The binder covers a mostly helical surface of large ribosomal subunit protein bL17 from the Patescibacteria group. On one side, a short loop leads into a helix bearing a leucine. On the other lies a helical stretch rich in charged side chains.

Target sequence: MRHLKKGKKFGRLRGDRRAFLRNLVNDLLRVGKIETTETRAKAIRPVAERLITIAKAQTLASRRLLLSRVHNVKIMEKLMRDIGPRYAERPGGYLRIVKLGKSRKRDGGRVARIEFV

Starting antibody Fv: VH: EVQLVESGAEVKKPGSSVKVSCKASGDTFNRHDISWVRQAPGQGLEWMGGINPLFDVINYAQKFQGRVTITADESTSTAYMELSSLRSEDTAVYYCAREIEYPNKSKRIQRVIDVWGQGTTVTVSS VL: QSALTQPASVSGSLGQSVTISCTGSSSDIGRYGSVSWYQQHPGKAPNLMIYDSKRASGVSNRFSGSKSGNTASLTISGLQAEDEADYYCSSRRSSSAWVFGGGTKLTVL

Here is the predicted structure of the unmutated complex.
């Protein structure tokens, strides 16, 4: 049996994963550090760093693009008013991932902290 | 029309603290940064710090770091500046001021102070 | 010392023009710096006059601003008695701090 009864799970799971990762990025940007699995931390770092790079341009176009990406006015404004200027003179690498040496009880996923440099 | 109305004049003793209020009217309070600028008698303008009320993003001038606390209350559209450990050289007029954003010719977002409060005279004397 | 340097005073006769200079570092004024100008009459709060060569709302076209290199200039043409005041330039640093010039007292003769 080809198990095609989950034939739409890839597309739906991709959409659900995208929304989940967006929320995780927004949480990181809101709080400045979050604990999650190492896999999730590695997935969101390039997304969050690209948003910070967009914010560094400090233009109306940057503001509009950020809002379309984060779907949250407060997060977009934090990127434009605080985070972007904070890294104005740094060419990249605004986030670090710190392995915490523990695993989640539920599924054994390795825990890491992602935070601003 | 935007107005910034500051609290009344104060006379303080050395070593005490002062808290100046700045009530905004005629705008959306949380959309604009509020800066605090002081002017000693016969002296120029000196920036002390500023706050964006929406994000609790606060910047302090290095000279005042550790002595100044800037806060905001969105529910009353009011910003506050508290200066502690007062000395005679802190005798000044204290202004709150609103910042607005604008795009320059290169489409970069810049800022300017467009509205000033009337000023609060603080006198520090024995 | 102020981070932005202005002459302590300038003077001009009624109907003439004066220019007030404001010089700073490349980081304070330079390529990306935005300079604003404030007028302050005695006992009053400052008023915004010019920002990035634009006039603030209600400001006479006798006031103009320009910038070349690390020097910004405020020019007041057709001097009137009410132009007698203190004038401050200002810029915002990349650290989000505001800096002010030391101020220039304009006397109208």
């Amino acid at each position: 049996m080809r198990h095609l009864k989950k034939g739409k799970k890839f597309g739906r799971l991709r959409g659900d994963r995208r929304a989940f990762l967006r929320n995780l990025v927004n949480d990181l940007l809101r709080v400045g550090k979050i604990e999650t699995t190492e896999t999730r931390a590695k997935a969101i770092r390039p997304v969050a760093e690209r948003l910070i790079t967009i914010a560094k341009a400090q233009t109306l176009a940057s503001r509009r693009l950020l809002l379309s990406r984060v779907h949250n006015v407060k997060i977009m404004e934090k990127l434009m008013r605080d985070i972007g200027p904070r890294y104005a003179e740094r060419p990249g690498g605004y986030l670090r991932i710190v392995k915490l040496g523990k695993s989640r009880k539920r599924d054994g996923g390795r825990v890491a902290r992602i935070e601003f440099v | 029309e935007v107005q910034l109305v500051e609290s009344g004049a104060e006379v303080k003793k050395p070593g005490s603290s002062v808290k100046v209020s700045c009530k905004a009217s005629g705008d959306t309070f949380n959309r604009h940064d509020i800066s605090w600028v002081r002017q000693a008698p016969g002296q120029g303008l000196e920036w002390m710090g500023g706050i964006n009320p929406l994000f609790d993003v606060i910047n302090y001038a290095q000279k005042f770091q550790g002595r100044v606390t800037i806060t905001a209350d969105e529910s009353t559209s009011t910003a506050y500046m508290e200066l502690s450990s007062l000395r005679s050289e802190d005798t000044a007029v204290y202004y709150c001021a609103r910042e607005i954003e604008y795009p320059n010719k290169s489409k970069r977002i810049q800022r300017v102070i467009d509205v000033w409060g009337q000023g609060t005279t603080v006198t520090v004397s024995s | 010392q102020s981070a932005l340097t202005q002459p302590a005073s300038v003077s001009g006769s009624l109907g003439q023009s004066v220019t007030i200079s404001c010089t700073g570092s490349s980081s304070d004024i330079g390529r990306y710096g935005s300079v604003s100008w404030y007028q302050q009459h005695p006992g009053k709060a400052p008023n915004l006059m010019i920002y990035d060569s634009k006039r603030a709302s209600g400001v006479s076209n006798r006031f103009s601003g320009s910038k070349s290199g690390n020097t910004a200039s405020l020019t007041i043409s057709g001097l009137q008695a009410e132009d007698e005041a203190d004038y401050y330039c200002s810029s915002r640093r990349s650290s989000s701090a505001w800096v002010f010039g030391g101020g220039t007292k304009l006397t109208v003769l």

All structures and binding effects here come from computation, and none is measured. Binder residues are marked HC (heavy chain) or LC (light chain) and numbered sequentially along each chain; unmarked residues belong to the target.

The starting design is the first template, meaning the best design so far. Its CDR-H3 lies against target Q58, T59 and L60, and its CDR-H2 against K74, E77, R81 and D82. Between them, HC D33 and HC E101 form salt bridges with R81.

## Trial 1

Consider HC L54Q with HC I109Q. Relative to the template, predicted affinity is lowered. HC L54 only grazes K74, whereas HC I109 rests against Q58, T59 and L60 and shares a backbone hydrogen bond with Q58. The variant has no reliable pose. A polar glutamine plausibly suits L60 less well than isoleucine does, though the two replacements are not separated.

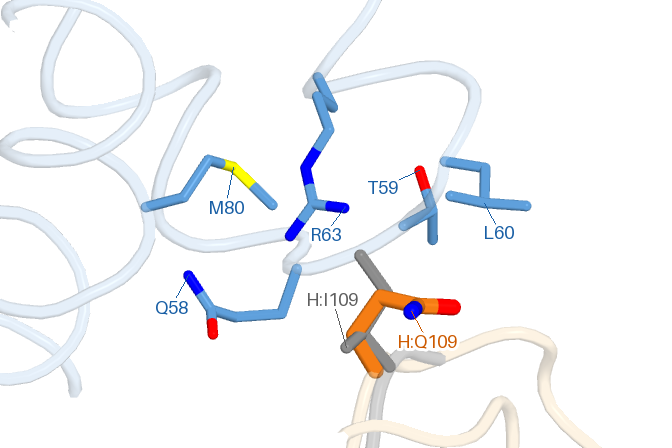
HC I109Q near target Q58, T59, L60 and R63, with the old side chain gray, the new one orange and target residues blue. Dashes in these pictures mark polar contacts in a single prediction; the text follows the consensus of the predictions, so the two can differ.

## Trial 2

With HC F55Y, HC P103I and HC R108N, predicted binding stays about where it is. The tyrosine keeps K74 and E77 and trades R81 for V73, while the isoleucine takes over the proline's nonpolar contact with L60. The shorter asparagine largely gives up the packing against Q58, and HC V57 loses D82. These shifts appear either minor or mutually offsetting, and the template stays.

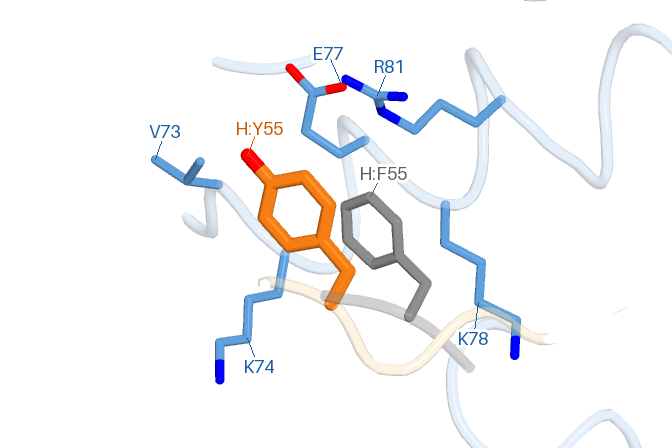
HC F55Y beside target V73, K74, E77 and R81.

## Trial 3

HC R111E against this target: strongly unfavorable in the prediction. HC R111 lies against R81 despite their shared positive charge, so glutamate looks like a natural partner, yet the variant cannot be placed with confidence. The contacts do not explain this. One possibility is that a third acid is too many where HC D33 and HC E101 already surround R81.

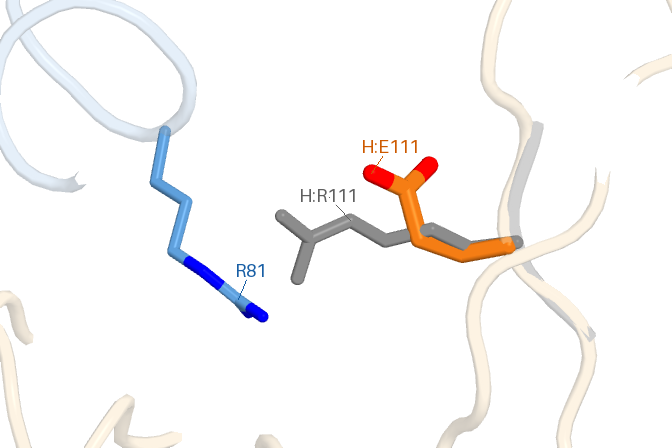
HC R111E near target R81, with the variant laid onto the template's pose.

## Trial 4

Carrying HC R31F and HC E101D, the binder is predicted to hold the target far more weakly than the template does. HC R31 hardly reaches R81, but HC E101 forms salt bridges with both R63 and R81. No dependable pose emerges. Aspartate keeps the charge but is one methylene shorter, so it may fail to span both arginines; the new phenylalanine could also contribute.

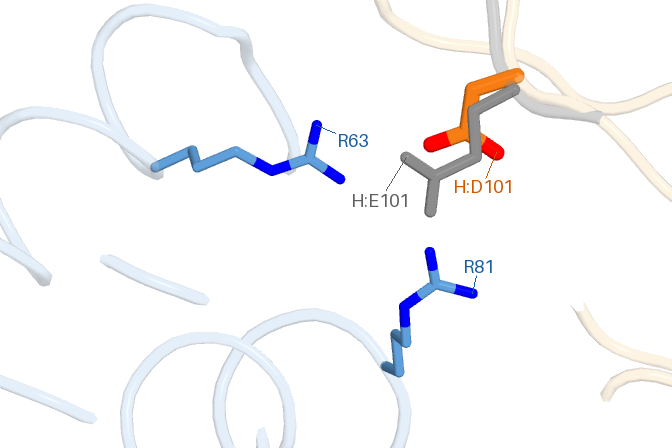
HC E101D overlaid on the template's pose, with target R63 and R81.

## Trial 5

Introduced together, HC V57I and HC K107D are an improvement for modelled binding. The larger HC I57 leans on R81, where valine meets D82. HC K107 only skims Q58 to L60, whereas HC D107 settles against T59 and L60, pairs backbone to backbone with L60 and hydrogen-bonds to the backbone of A61.

Aspartate often suits the exposed backbone amides at the start of a helix, which may be the advantage here, although neither replacement is tested alone. Both enter the template.

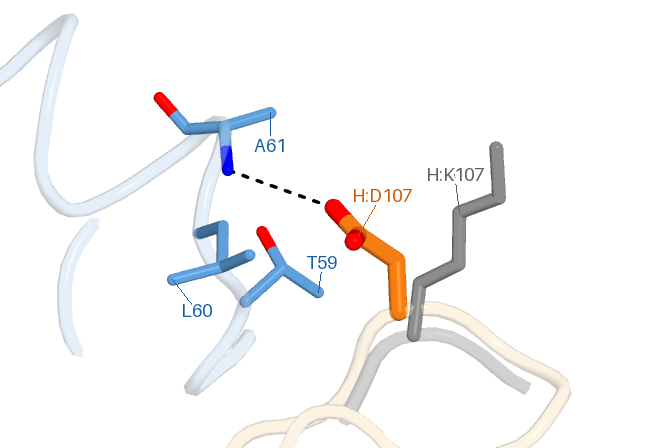
HC K107D with target T59, L60 and A61.

## Trial 6

For HC L54W, HC P103W and HC R108S, the computed verdict is strongly unfavorable. In the template, HC L54 brushes K74, HC P103 sits on L60, and HC R108 lies along Q58 while hydrogen-bonding to the backbone of A57. The variant's placement is uncertain. Two bulky tryptophans may crowd the interface, and serine probably lacks the reach to stand in for arginine.

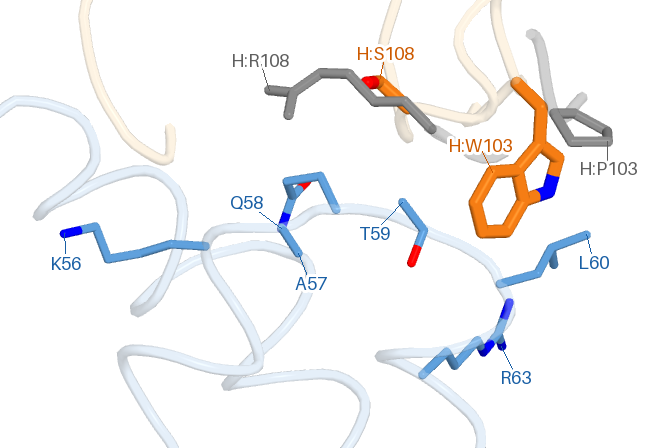
HC R108S and HC P103W near target A57, Q58, T59 and L60.

## Trial 7

Consider HC D33I with HC S106R. Expected affinity falls far below that of the template. Isoleucine cannot keep the salt bridge from HC D33 to R81, and arginine puts a long, charged side chain where HC S106 only just meets T59. Without a trustworthy pose, the loss cannot be assigned to either.

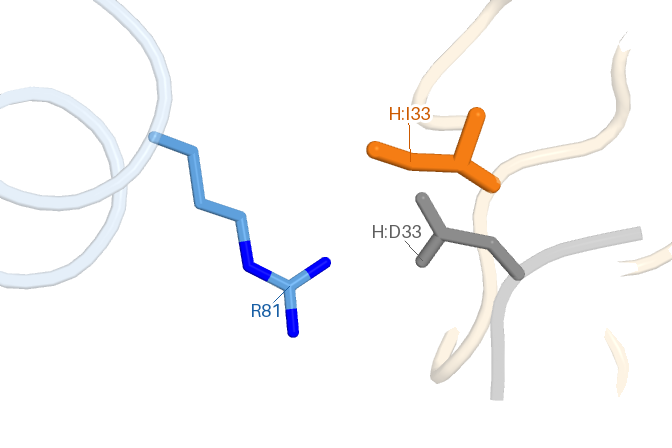
HC D33I beside target R81.

## Trial 8

What happens to predicted binding with HC F55Y alone is that it stays essentially put. Both rings rest against K74 and E77, so the added hydroxyl seems to be accommodated without finding a useful partner. The template keeps phenylalanine.

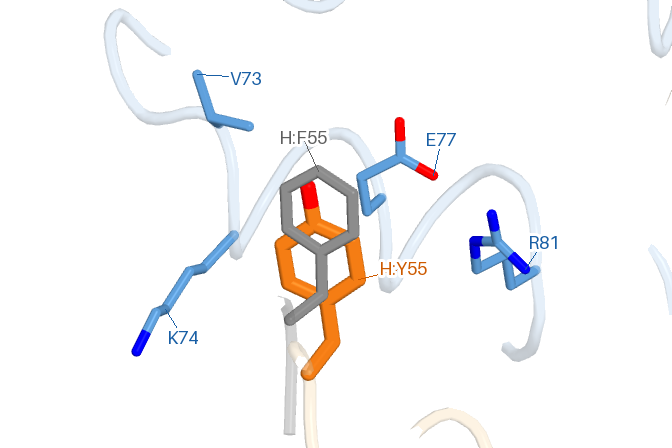
HC F55Y among target V73, K74, E77 and R81.

## Trial 9

HC D107G, HC R108N and LC R31P against the target: predicted to be very unfavorable. The two HC positions hold the stretch from A57 to A61 through packing and hydrogen bonds, while LC R31 has no persistent target contact. The variant gives no clear binding geometry. Glycine may loosen CDR-H3 as asparagine shortens its reach, though proline could also disturb CDR-L1.

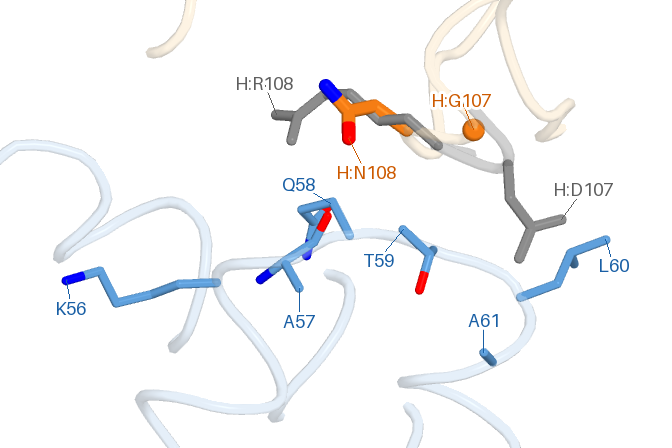
HC D107G and HC R108N along target K56 to A61.

## Trial 10

With HC I109Y and HC R111N, the binder's modelled interaction is much weaker than the template's. HC I109 fits among Q58, T59, L60 and R63, and HC R111 lies against R81. The new contacts cannot be read reliably. Tyrosine may be too large for the isoleucine's niche, and asparagine may be a poor substitute for the long arginine.

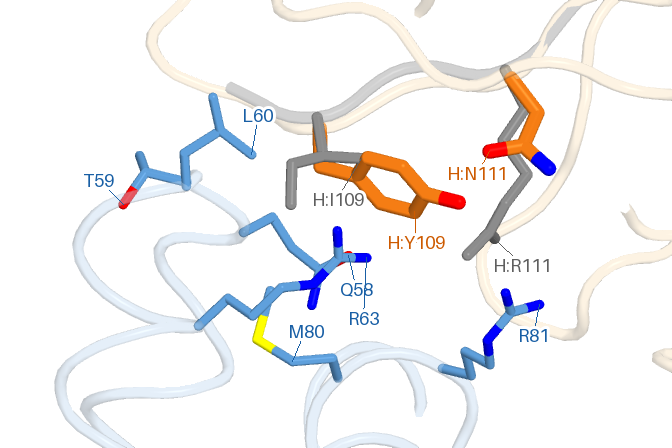
HC I109Y and HC R111N laid onto the template's pose, near target Q58, L60, R63 and R81.

## Trial 11

Introduced into the template, HC D33T, HC R111Y and LC S94A are roughly neutral for predicted binding. HC T33 and HC Y111 make only glancing contact with R81, so a salt bridge disappears, but so does the positive charge close to R63 and R81. LC A94 gains packing against P85, while HC D107 loses its T59 contact and its hydrogen bond to A61.

Gains and losses may cancel. Neither HC D33 nor HC R111 appears indispensable in this combination, but the template is unchanged.

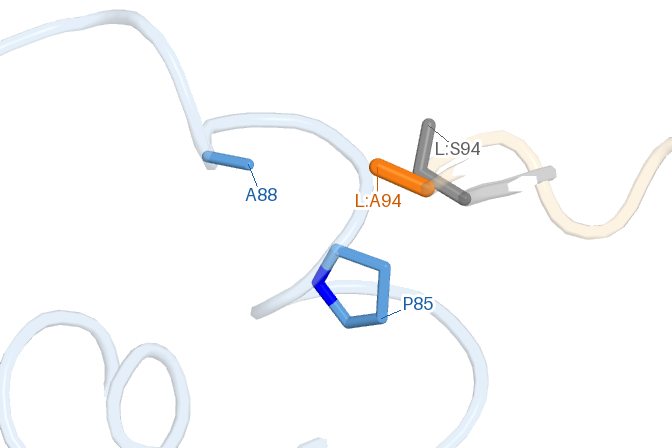
LC S94A beside target P85 and A88.

## Trial 12

Looking at HC E101Y with LC R31I, the predicted verdict is unfavorable. LC R31 has no lasting contact to lose, whereas tyrosine removes the charge that pairs HC E101 with R63 and R81. No convincing pose is found. Together with trial 4, this suggests that both the length and the charge of glutamate matter, although neither trial isolates it.

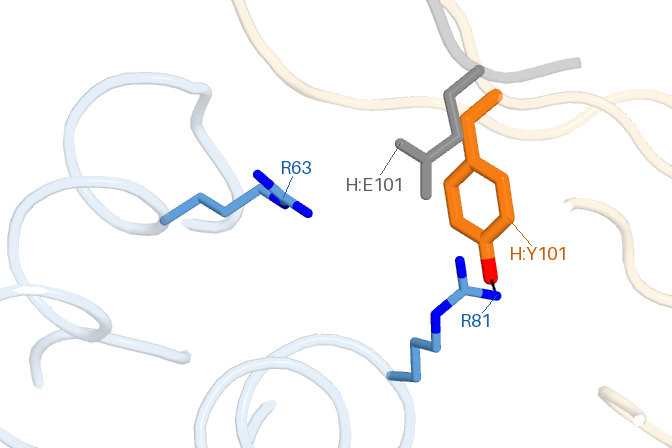
HC E101Y with target R63 and R81.

## Trial 13

Consider HC D107N and HC I109F. Computed affinity is sharply lowered relative to the template. These positions make the backbone hydrogen bonds to L60 and Q58, respectively, and the variant's own contacts remain unresolved. Asparagine removes a charge that may suit the helix start, and phenylalanine, like tyrosine in trial 10, could push the paired backbones apart.

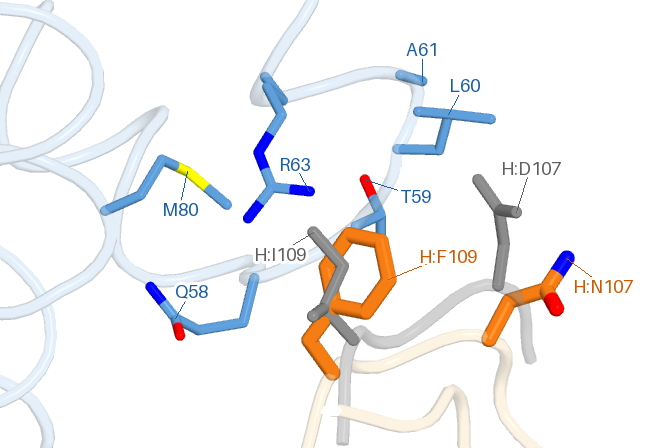
HC I109F and HC D107N near target Q58, T59, L60, A61 and R63.

## Trial 14

With HC F55L, predicted binding goes up. Phenylalanine contacts K74 and E77, whereas leucine lies against E77, K78 and R81, and the neighboring HC L54 now packs against K74 and E77. The smaller, branched side chain seems to let CDR-H2 fit more closely over the aliphatic parts of these charged residues. This single replacement joins the template.

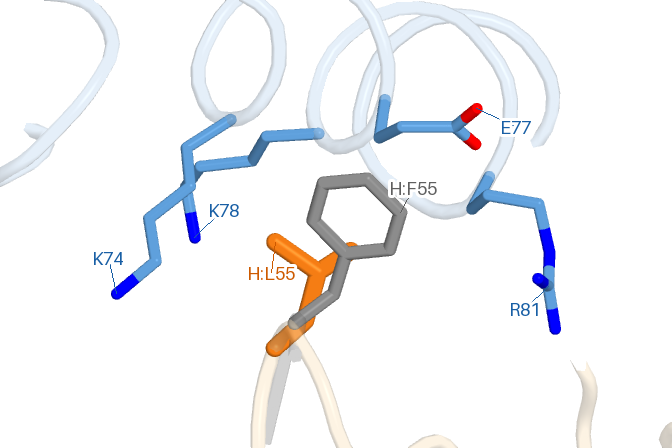
HC F55L with target K74, E77, K78 and R81, the earlier binder laid onto the variant's pose.

## Trial 15

HC L55Y, HC I57H and HC R111W against the target: unfavorable, as modelled. Tyrosine retains the leucine's partners E77, K78 and R81, and tryptophan exchanges a like-charge approach to R81 for packing. HC H57, however, makes no consistent contact, where isoleucine meets D82 in the current template. That loss is the most visible explanation, though the other replacements may share in the result.

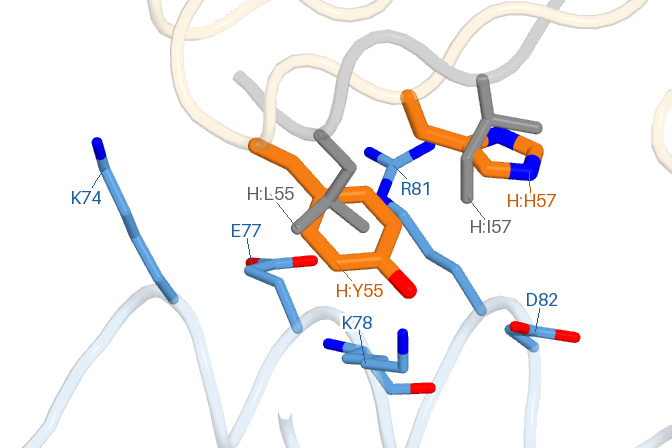
HC L55Y and HC I57H facing target K74, E77, K78, R81 and D82.

## Trial 16

Carrying HC D33T, HC L55Y and LC S96I, the binder forms a stronger predicted interaction than the template does. HC T33 gives up the salt bridge to R81, and HC Y55 rests on K74, E77 and R81. LC I96 lightly touches R81, D82, P85 and R86, where serine has no regular contact.

Nearby, HC D56 gains a backbone hydrogen bond to K78, and HC I57 gains packing against K78 and R81. HC L54 loses K74 and E77, and HC D107 loses T59. A reseating of CDR-H2 may outweigh these losses, but no single replacement can take the credit. All three are kept.

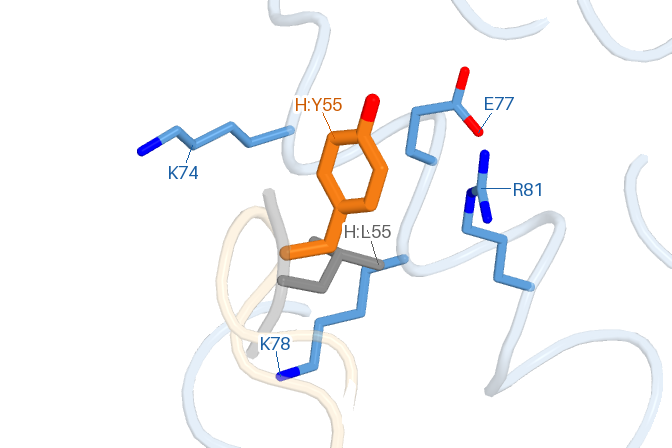
HC L55Y beside target K74, E77, K78 and R81.

## The resulting design

The best design overall is that of trial 16, which is predicted to bind far better than the start, with moderate confidence in its modelled interface. It differs from the start by HC D33T, HC F55Y, HC V57I, HC K107D and LC S96I.

Final sequence: VH: EVQLVESGAEVKKPGSSVKVSCKASGDTFNRHTISWVRQAPGQGLEWMGGINPLYDIINYAQKFQGRVTITADESTSTAYMELSSLRSEDTAVYYCAREIEYPNKSDRIQRVIDVWGQGTTVTVSS VL: QSALTQPASVSGSLGQSVTISCTGSSSDIGRYGSVSWYQQHPGKAPNLMIYDSKRASGVSNRFSGSKSGNTASLTISGLQAEDEADYYCSSRRSSIAWVFGGGTKLTVL

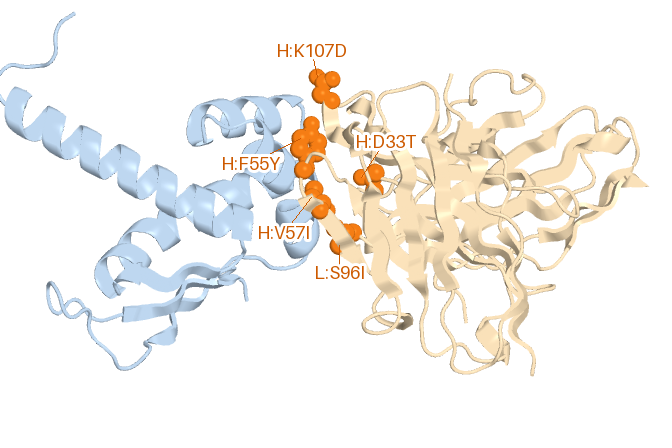
The whole final complex, with the target pale blue, the binder pale orange and the side chains that differ from the start as orange spheres.

## What this target wants

The predictions favor a CDR-H3 that follows the target backbone from A57 to L60. HC D107 and HC I109 pair with the backbones of L60 and Q58, HC R108 bonds to the backbone of A57, and a compact nonpolar residue at HC 103 covers L60. In the center, they favor glutamate at HC 101, spanning R63 and R81. HC R111 hydrogen-bonds to Q58 and the backbone of M80 in the final model, and HC 33 can be threonine in the combinations tried.

Along the charged helix, the predictions favor side chains that pack: leucine or tyrosine at HC 55, depending on the accompanying replacements, and an aliphatic residue such as isoleucine at HC 57. Hydrogen bonds from HC D56 to K78, HC N59 to D82 and LC S94 to E89 complete the interface.

The clearest thing to avoid is glutamate at HC 111, which sharply lowers predicted binding by itself. On the less direct evidence of combined replacements, the predictions also disfavor glutamine or aromatic residues at HC 109, aspartate or tyrosine at HC 101, glycine or asparagine at HC 107, and histidine at HC 57.